# Antibody Fv variants against ribosomal protein bL21

The target is large ribosomal subunit protein bL21, from the Terrabacteria group.

Target sequence (its residues carry no prefix): MFAIIETGGKQILVKEGQTIFIEKIEGQEGSTVKFDKVLLVGEKIGKPYLEKAYVEGVIQKQGKSKKIIVYRHNAKSTHKRKLGHRQPYTRVEVKKIVG

Starting Fv, the first reference (heavy chain H: and light chain L:, each numbered sequentially): VH: DVQLQESGPSLVKPSQTLSLTCSVTGDSITYHFWSWIRKFPGNRLEYMGYVDFKGDTTYNPSLKSRISITRDTSKNQYYLDLNSVTTEDTATYYCANLLRGYWGQGTLVTVSA VL: DIVLTQSPATLSVTPGNSVSLSCRASQSGNSLFHWYQQKSHESPRLLIKFDNKRASGIPSRFSGSGSGTDFTLSINSVETEDFGMYFCQQFDLPPNTFGGGTKLEIK

The predicted pose of the binder on its target:
């Protein structure tokens, strides 16, 4: 069973049992999350969403990607700072596709 | 039945913009994902990009500086513009709905002086 | 970038025999694989979607299998209409890459 969901402004293909990495969502590790913006389940295609479909998952980890170094400049000074930035993400195990 | 049909010039000069139209019948382009694909001499296929149901676009990074995909929902058409072409852009161009497996017939575009 | 390597480049077979076509990804991902057939002067035809699901109207002699980085298209009892090019594609949103193809030809 597979579906396409929309989360974090992105479309993501998912299968039951698959681990996915998505834009951070709220929730504790181990908690259940529900994705109700479903574009497709198997051969059923939404226009644009399948209103009665959903995908359930379990949050496995709240993390950050590799550090990205971001330079920032103040327009009125020569002050230049090196900032570390790591993109937040949520790792989810897809448990169930209903649709 | 869903049908896709490419149209546009078959010959484009180097440095010009290649512009193609995909006309879709039997389905609305306001649903799903609508792609452009090209096939080079020697049978290599290259994904170019798509426009989604919201009108948002996603492009192959190798083409991002030169490609534009747009649509006209009132005509049920979507379009490819590829800027600054060279002879290396000579290919057969397809419009496609890859999730459903629908492809146009393809149109050969030759880039030659 | 994920590179899809198809092997063999050419496969010669006598009609009635069975064959397997290989597609290997350079790394594992969350994507699924499609298989296409393309005959001379025709558009690609979707055979297998999402690793192992036959597209509508595709004969049961075609099947897909594999996972992770290794995928196989199997054709049981090849018919003369089956000769042509076969491509794998890593399907993602957006779809990213196509394999180089396998030419299936009469022995």
């Amino acid at each position: 069973m597979f579906a396409i969901i929309e989360t974090g402004g992105k479309q993501i293909l998912v299968k039951e049992g698959q681990t996915i990495f998505i834009e951070k969502i709220e929730g504790q590790e181990g908690s259940t999350v529900k994705f109700d913006k479903v574009l497709l389940v198997g051969e059923k295609i939404g226009k644009p969403y399948l209103e009665k479909a959903y995908v359930e998952g379990v949050i496995q980890k709240q993390g950050k990607s590799k550090k990205i170094i971001v330079y920032r400049h103040n327009a009125k000074s020569t002050h230049k700072r090196k900032l570390g930035h790591r993109q937040p993400y949520t790792r989810v195990e897809v448990k169930k596709i209903v649709g | 039945d869903v049908q896709l049909q490419e149209s546009g010039p078959s010959l484009v000069k180097p440095s010009q913009t290649l512009s193609l139209t995909c006309s879709v019948t039997g389905d609305s382009i306001t649903y799903h994902f609508w792609s452009w694909i090209r096939k080079f001499p020697g049978n290599r296929l290259e994904y170019m990009g798509y426009v989604d149901f919201k009108g948002d676009t996603t492009y192959n990074p190798s083409l991002k500086s030169r490609i534009s995909i747009t649509r006209d929902t009132s005509k049920n058409q979507y379009y490819l513009d590829l800027n600054s072409v060279t002879t290396e852009d000579t290919a057969t161009y397809y419009c496609a709905n890859l999730l459903r497996g629908y492809w146009g017939q393809g149109t050969l575009v030759t880039v030659s002086a | 970038d994920i590179v899809l390597t198809q092997s063999p480049a050419t496969l010669s077979v006598t009609p009635g025999n069975s064959v397997s076509l290989s597609c290997r990804a350079s790394q594992s991902g969350n994507s699924l694989f499609h298989w296409y057939q393309q005959k001379s002067h025709e558009s690609p035809r979707l055979l297998i979607k999402f690793d192992n699901k036959r597209a509508s109207g595709i004969p049961s002699r075609f099947s897909g299998s594999g996972s992770g980085t290794d995928f196989t298209l199997s054709i049981n009892s090849v018919e003369t209409e089956d000769f042509g090019m076969y491509f794998c594609q890593q399907f993602d949103l957006p779809p990213n890459t196509f394999g180089g193809g396998t030419k299936l030809e009469i022995k």

All structures here are computed, and every reported effect on binding is a computational prediction, not an experimental measurement.

## L:Asn30Met

L:Asn30, in CDR-L1, hydrogen-bonds to the target's Gln18 and packs against it. Changing it to methionine is expected to hurt binding. The variant cannot be placed on the target with confidence. Methionine has no amide to pair with the glutamine, so the lost hydrogen bond is a plausible cause.

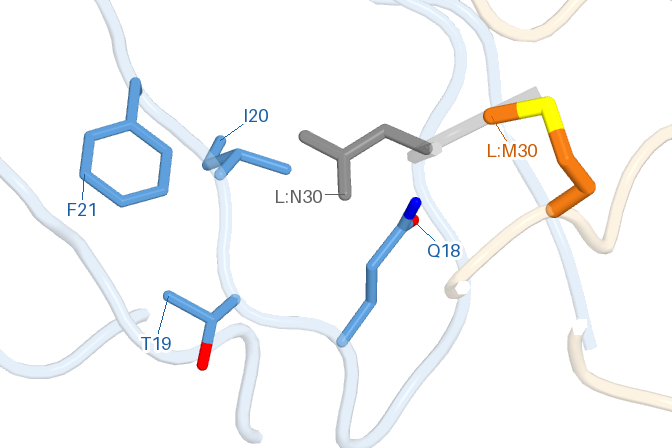
L:Asn30Met laid onto the earlier design's pose near Gln18, Thr19, Ile20 and Phe21, with the old side chain gray, the new one orange and target residues blue. Dashes in these pictures mark polar contacts in a single prediction; the text follows the consensus of the predictions, so the two can differ.

## H:Asp52Asn

H:Asp52, in CDR-H2, only grazes Gln11. The mutation to asparagine is predicted to be beneficial, and this variant becomes the reference.

H:Asn52 hydrogen-bonds to Gln11. Elsewhere, H:Tyr31 gains contact with Pro48, while L:Leu32 loses Lys15. Asparagine keeps the shape of aspartate but drops the charge and adds a hydrogen-bond donor, which probably makes it a better partner for a neutral glutamine.

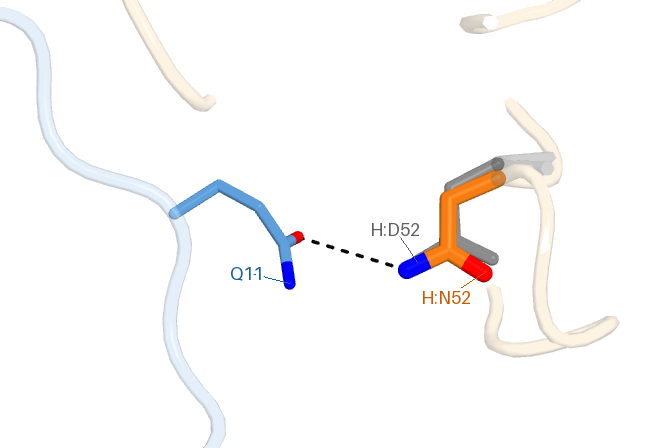
H:Asp52Asn beside the target's Gln11.

## L:Asn30Ile

In the new reference, L:Asn30 still lies against Gln18 and hydrogen-bonds to it. Isoleucine here is predicted to be strongly deleterious, and no reliable pose emerges. Like methionine, it offers a nonpolar surface where the target presents an amide, which may explain the loss.

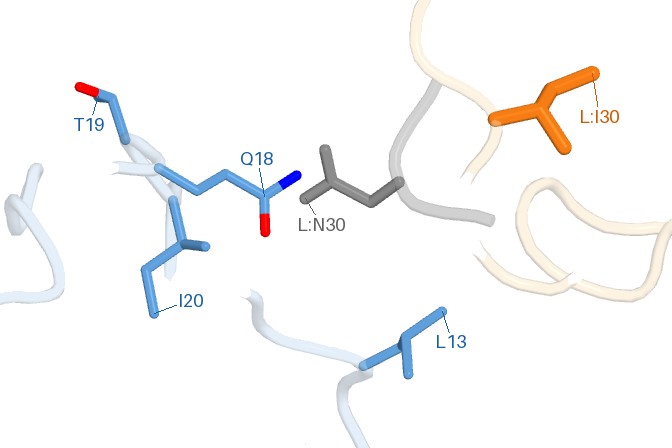
L:Asn30Ile laid onto the earlier design's pose, with Leu13, Gln18, Thr19 and Ile20.

## L:Leu32Arg

L:Leu32, in CDR-L1, rests on Phe2 and Leu13, two hydrophobic strand residues. Arginine is expected to hurt badly. The model no longer settles on a binding mode. A long, charged side chain is probably costly to bury against this nonpolar patch, and nearby Lys15 carries the same charge.

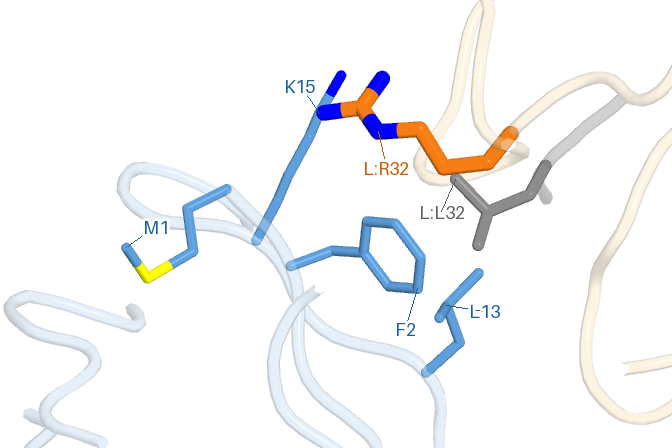
L:Leu32Arg with the target's Met1, Phe2, Leu13 and Lys15.

## L:Asn30Val

Valine now replaces L:Asn30, the hydrogen-bonding partner of Gln18. The prediction is again strongly deleterious, with the Fv's placement uncertain. Valine is close to asparagine in size, so missing polarity looks a likelier explanation at this position than excess bulk.

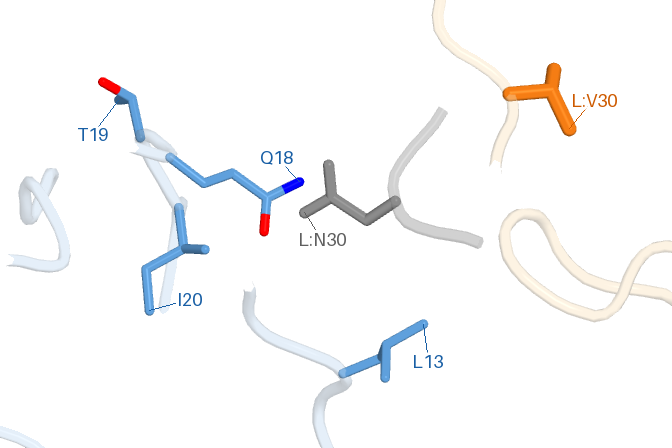
L:Asn30Val laid onto the earlier design's pose, near Leu13, Gln18, Thr19 and Ile20.

## L:Phe91Arg

L:Phe91, in CDR-L3, makes only glancing contact with Ile4 and Leu13. Mutating it to arginine is expected to hurt greatly, and the complex is not modelled with confidence. Such light contacts do not account for so large an effect. The ring may support the surrounding loops, and a charge is likely unwelcome beside these aliphatic residues.

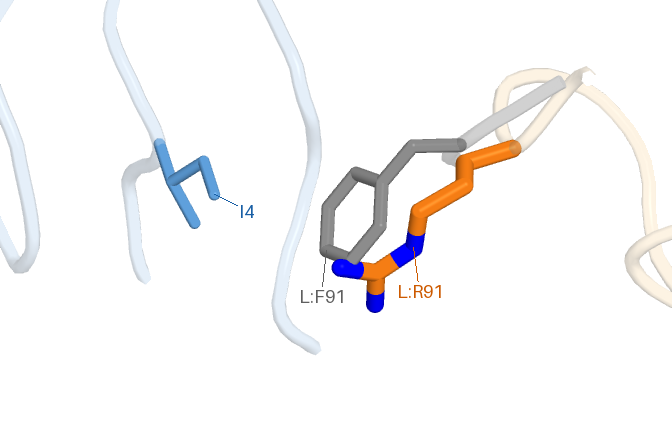
L:Phe91Arg laid onto the earlier design's pose, next to Ile4.

## H:Phe33Leu

In CDR-H1, H:Phe33 packs against Gln11 and Leu39. Leucine is predicted to be highly deleterious and yields no dependable pose. Hydrophobicity alone seems insufficient: a flat ring can cover both a glutamine amide and a leucine, a reach that the smaller, branched side chain may lack.

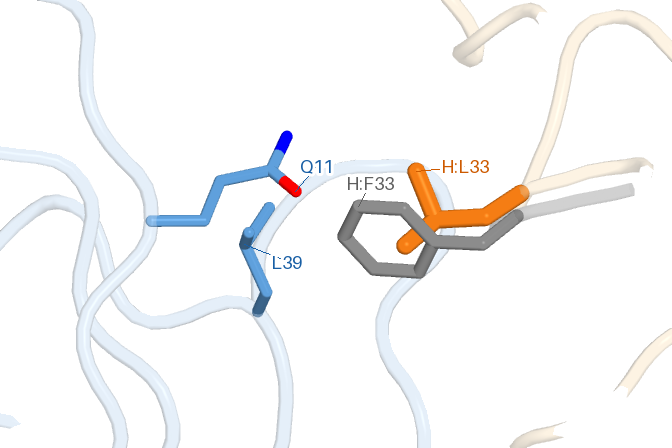
H:Phe33Leu with the target's Gln11 and Leu39.

## L:Phe91Val

This variant puts valine in place of L:Phe91, the ring that brushes Ile4 and Leu13. It too is expected to hurt severely, and its docking is unresolved. Valine is uncharged, so charge cannot explain both results here. Both mutations remove the ring, suggesting that its bulk helps shape the binding surface.

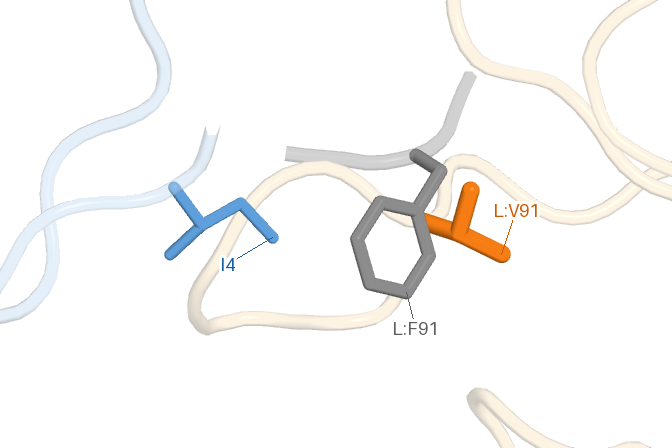
L:Phe91Val near the target's Ile4.

## H:Phe53Leu

H:Phe53, in CDR-H2, contacts Gln11, Leu39, Pro48 and Tyr49, bridging the target's strands and an adjoining loop. With leucine, the predicted effect is strongly deleterious. No trustworthy complex is obtained. Aromatic rings pack well against proline and tyrosine, and leucine is probably too small to span the same site.

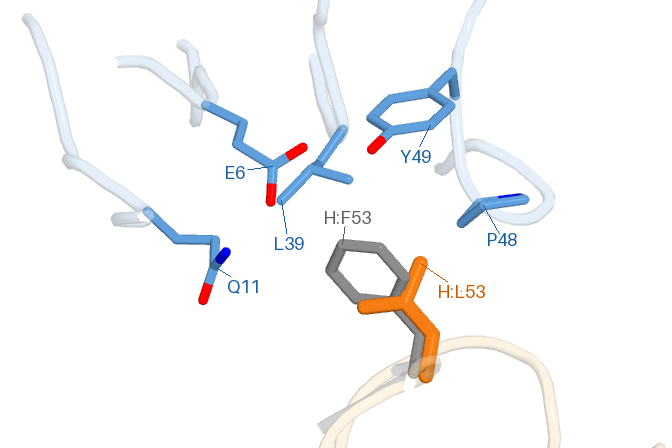
H:Phe53Leu laid onto the earlier design's pose, among Glu6, Gln11, Leu39, Pro48 and Tyr49.

## L:Leu93Thr

L:Leu93, in CDR-L3, lies against Ile4 and Gln11. Threonine is expected to hurt considerably, leaving the pose in doubt. Being shorter and partly polar, it probably cannot give Ile4 the hydrophobic cover that leucine provides.

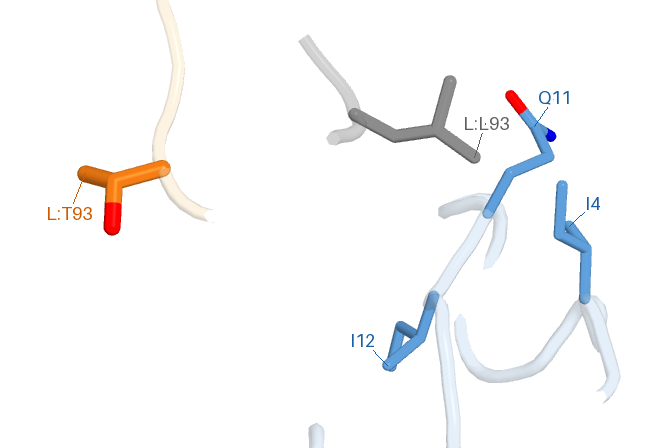
L:Leu93Thr laid onto the earlier design's pose, with Ile4, Gln11 and Ile12.

## L:Phe50Ile

L:Phe50, in CDR-L2, packs against the target's Phe2. Isoleucine is predicted to be roughly neutral, so the reference keeps phenylalanine.

The pose shifts, and L:Ile50 touches both Phe2 and Leu13. H:Phe33 picks up Ile4, H:Leu99 trades Leu40 for Leu13, and L:Asn30 gains a backbone hydrogen bond with Lys15. Meanwhile L:Leu32 loses Phe2 and L:Leu93 loses Ile4. The rearrangement appears to compensate for the missing ring, with gains and losses about cancelling.

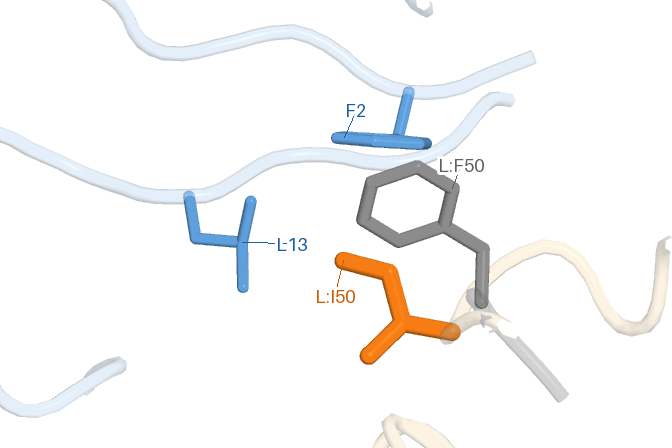
L:Phe50Ile with Phe2 and Leu13, the old binder laid onto the new pose.

## L:Leu32Val

L:Leu32, which sits on Phe2 and Leu13, is shortened to valine. This is expected to help, and the variant takes over as the reference, retaining H:Asn52.

L:Val32 touches the same residues, so the contacts do not explain the gain. A compact side chain may fit the patch with less strain while keeping the nonpolar character that arginine lacks.

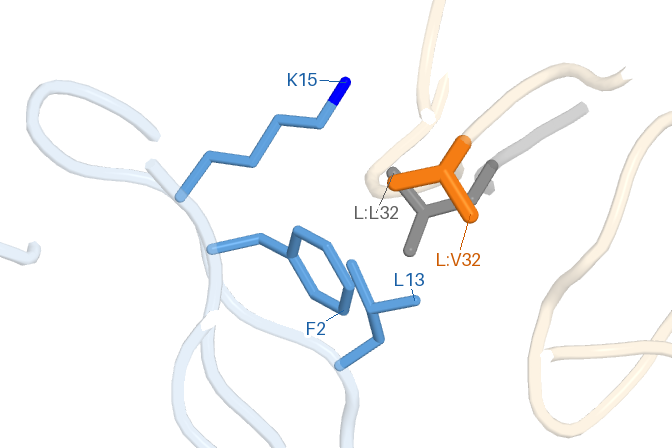
L:Leu32Val with the target's Phe2, Leu13 and Lys15.

## L:Asn30Met in the L:Val32 background

In this reference, L:Asn30 packs against Gln18 and hydrogen-bonds to the backbone of Thr19. Methionine is now predicted to be strongly deleterious, and again the Fv finds no convincing placement. The hydrogen-bond partner has changed, but the position still seems to need a polar group that methionine cannot supply.

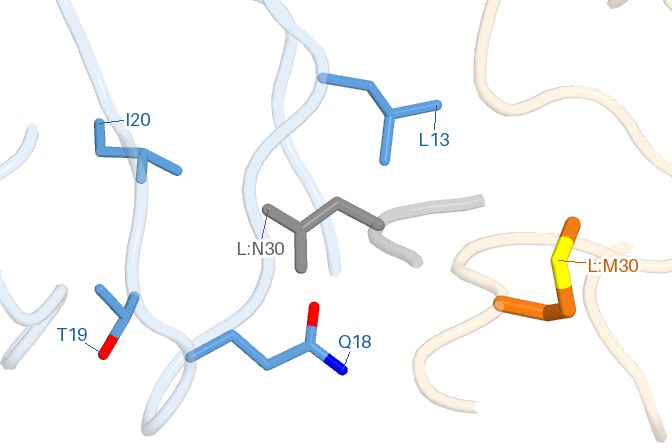
L:Asn30Met laid onto the earlier design's pose, alongside Leu13, Gln18, Thr19 and Ile20.

## L:Lys49Ser

L:Lys49 is a framework residue that forms a salt bridge with Glu43, in a target loop. Serine in its place is expected to hurt.

L:Ser49 makes no lasting contact with the target, presumably because it is too short. L:Lys53 comes to rest against Glu43, but that packing apparently does not make up for the lost ion pair.

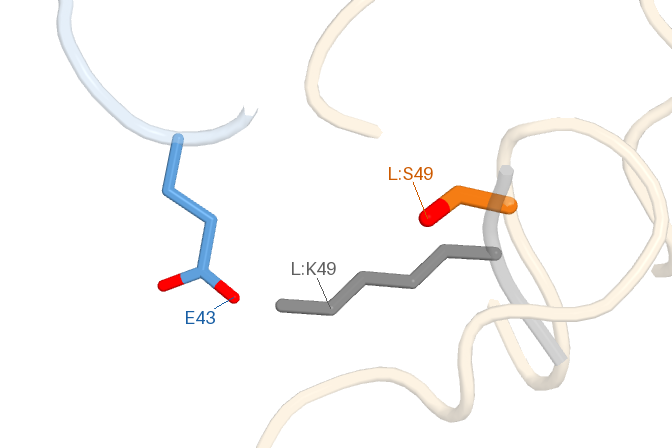
L:Lys49Ser and the target's Glu43.

## L:Phe50Ile in the L:Val32 background

L:Phe50 now contacts Glu43 as well as Phe2. In this setting, isoleucine is predicted to be strongly deleterious.

L:Ile50 keeps only Phe2. L:Val32 loses Phe2, and L:Leu93 loses both Ile4 and Gln11. The compensating contacts seen with L:Leu32 do not appear. Perhaps the region around Phe2 tolerates a smaller side chain at either L:32 or L:50, but not at both, so a neutral result need not transfer between backgrounds.

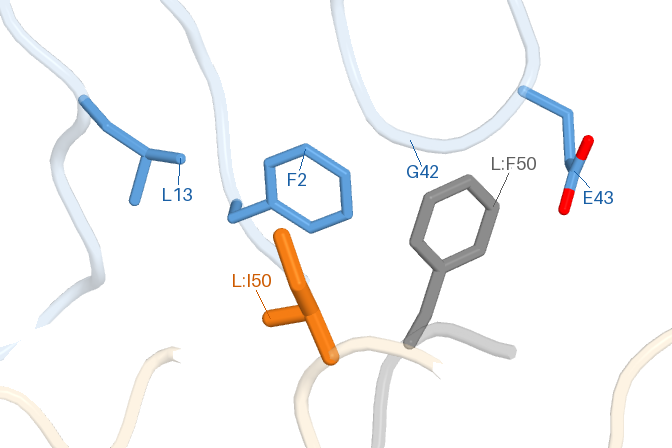
L:Phe50Ile with the target's Phe2, Leu13, Gly42 and Glu43.

## H:His32Leu

H:His32, in CDR-H1, packs against Ile45. Leucine here is expected to help, making this variant the reference, with H:Asn52 and L:Val32 carried along.

H:Leu32 keeps Ile45 and also reaches Leu40, while H:Phe53 regains its earlier contact with Tyr49. Both of the leucine's partners are aliphatic, so it probably suits this spot better than a polar imidazole does.

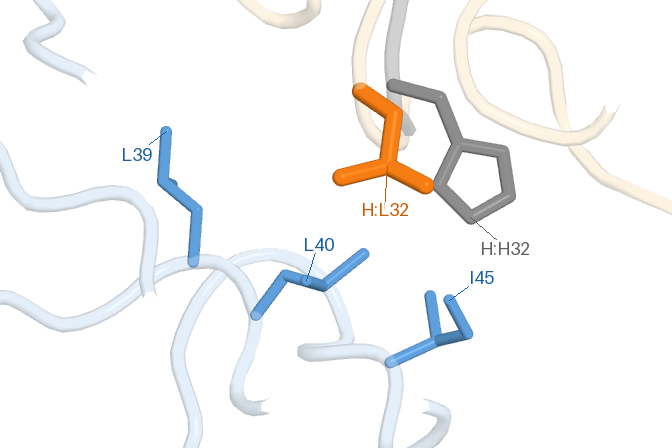
H:His32Leu with the target's Leu39, Leu40 and Ile45.

## L:Asn30Ile in the H:Leu32 background

Here L:Asn30 once more hydrogen-bonds to Gln18 and packs against it. Isoleucine is expected to hurt heavily.

L:Ile30 has no stable contact with the target. Its neighbour L:Ser31 loses a backbone hydrogen bond with Lys15, and on the heavy chain H:Leu32 loses Leu40 and H:Phe33 loses Ile4. These scattered losses suggest that the asparagine helps position the whole Fv.

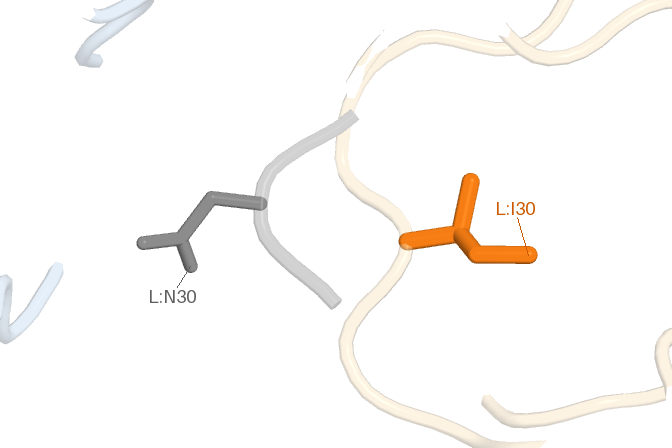
L:Asn30Ile with the old binder laid onto the new pose, where no target residue is close enough to be drawn.

## The final design

The best design overall is H:Asp52Asn + L:Leu32Val + H:His32Leu. It is predicted to bind far better than the starting Fv, and its interface is modelled with confidence.

Final sequence: VH: DVQLQESGPSLVKPSQTLSLTCSVTGDSITYLFWSWIRKFPGNRLEYMGYVNFKGDTTYNPSLKSRISITRDTSKNQYYLDLNSVTTEDTATYYCANLLRGYWGQGTLVTVSA VL: DIVLTQSPATLSVTPGNSVSLSCRASQSGNSVFHWYQQKSHESPRLLIKFDNKRASGIPSRFSGSGSGTDFTLSINSVETEDFGMYFCQQFDLPPNTFGGGTKLEIK

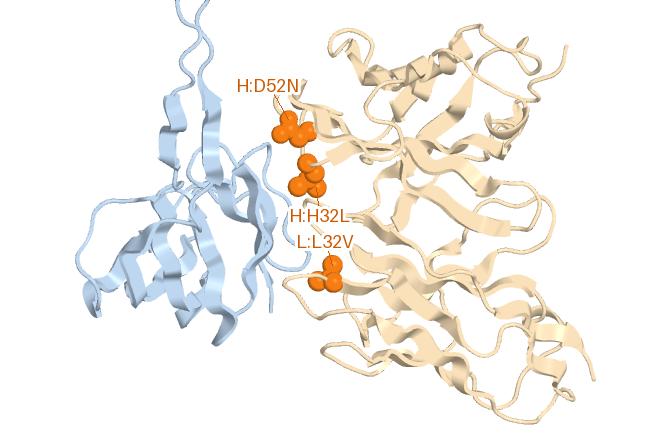
The whole final complex, with the target pale blue, the binder pale orange and the side chains that differ from the start as orange spheres.

## What this target wants from a binder

The predictions favor hydrophobic cover over the strand residues Phe2, Ile4, Leu13, Leu39 and Leu40, with shape mattering at each position. Aromatic rings are preferred at H:33, against Ile4 and Gln11, at H:53, against Gln11, Leu39, Pro48 and Tyr49, and at L:91, against Leu13. A ring is also favored at L:50, against Phe2, at least when L:32 is valine. Aliphatic side chains suit the other tested nonpolar sites: a compact valine at L:32, and leucines at L:93 and at H:32, the latter meeting Leu40 and Ile45.

The polar sites favor matched partners: a neutral amide at H:52 for Gln11, asparagine at L:30 for Gln18, and lysine at L:49 for Glu43. The final model also has salt bridges from H:Lys54 to Glu6 and from L:Asp51 to Lys15, a backbone hydrogen bond between L:Ser31 and Lys15, and packing by H:Tyr31, H:Leu99 and H:Arg100, though no variant tests these positions.

The predictions argue against nonpolar residues at L:30, arginine at L:32 or L:91, smaller replacements for the interface phenylalanines, and short polar side chains at L:49 or L:93. They also counsel caution with residues that seem to touch little, since both replacements of L:Phe91 carry a large predicted cost.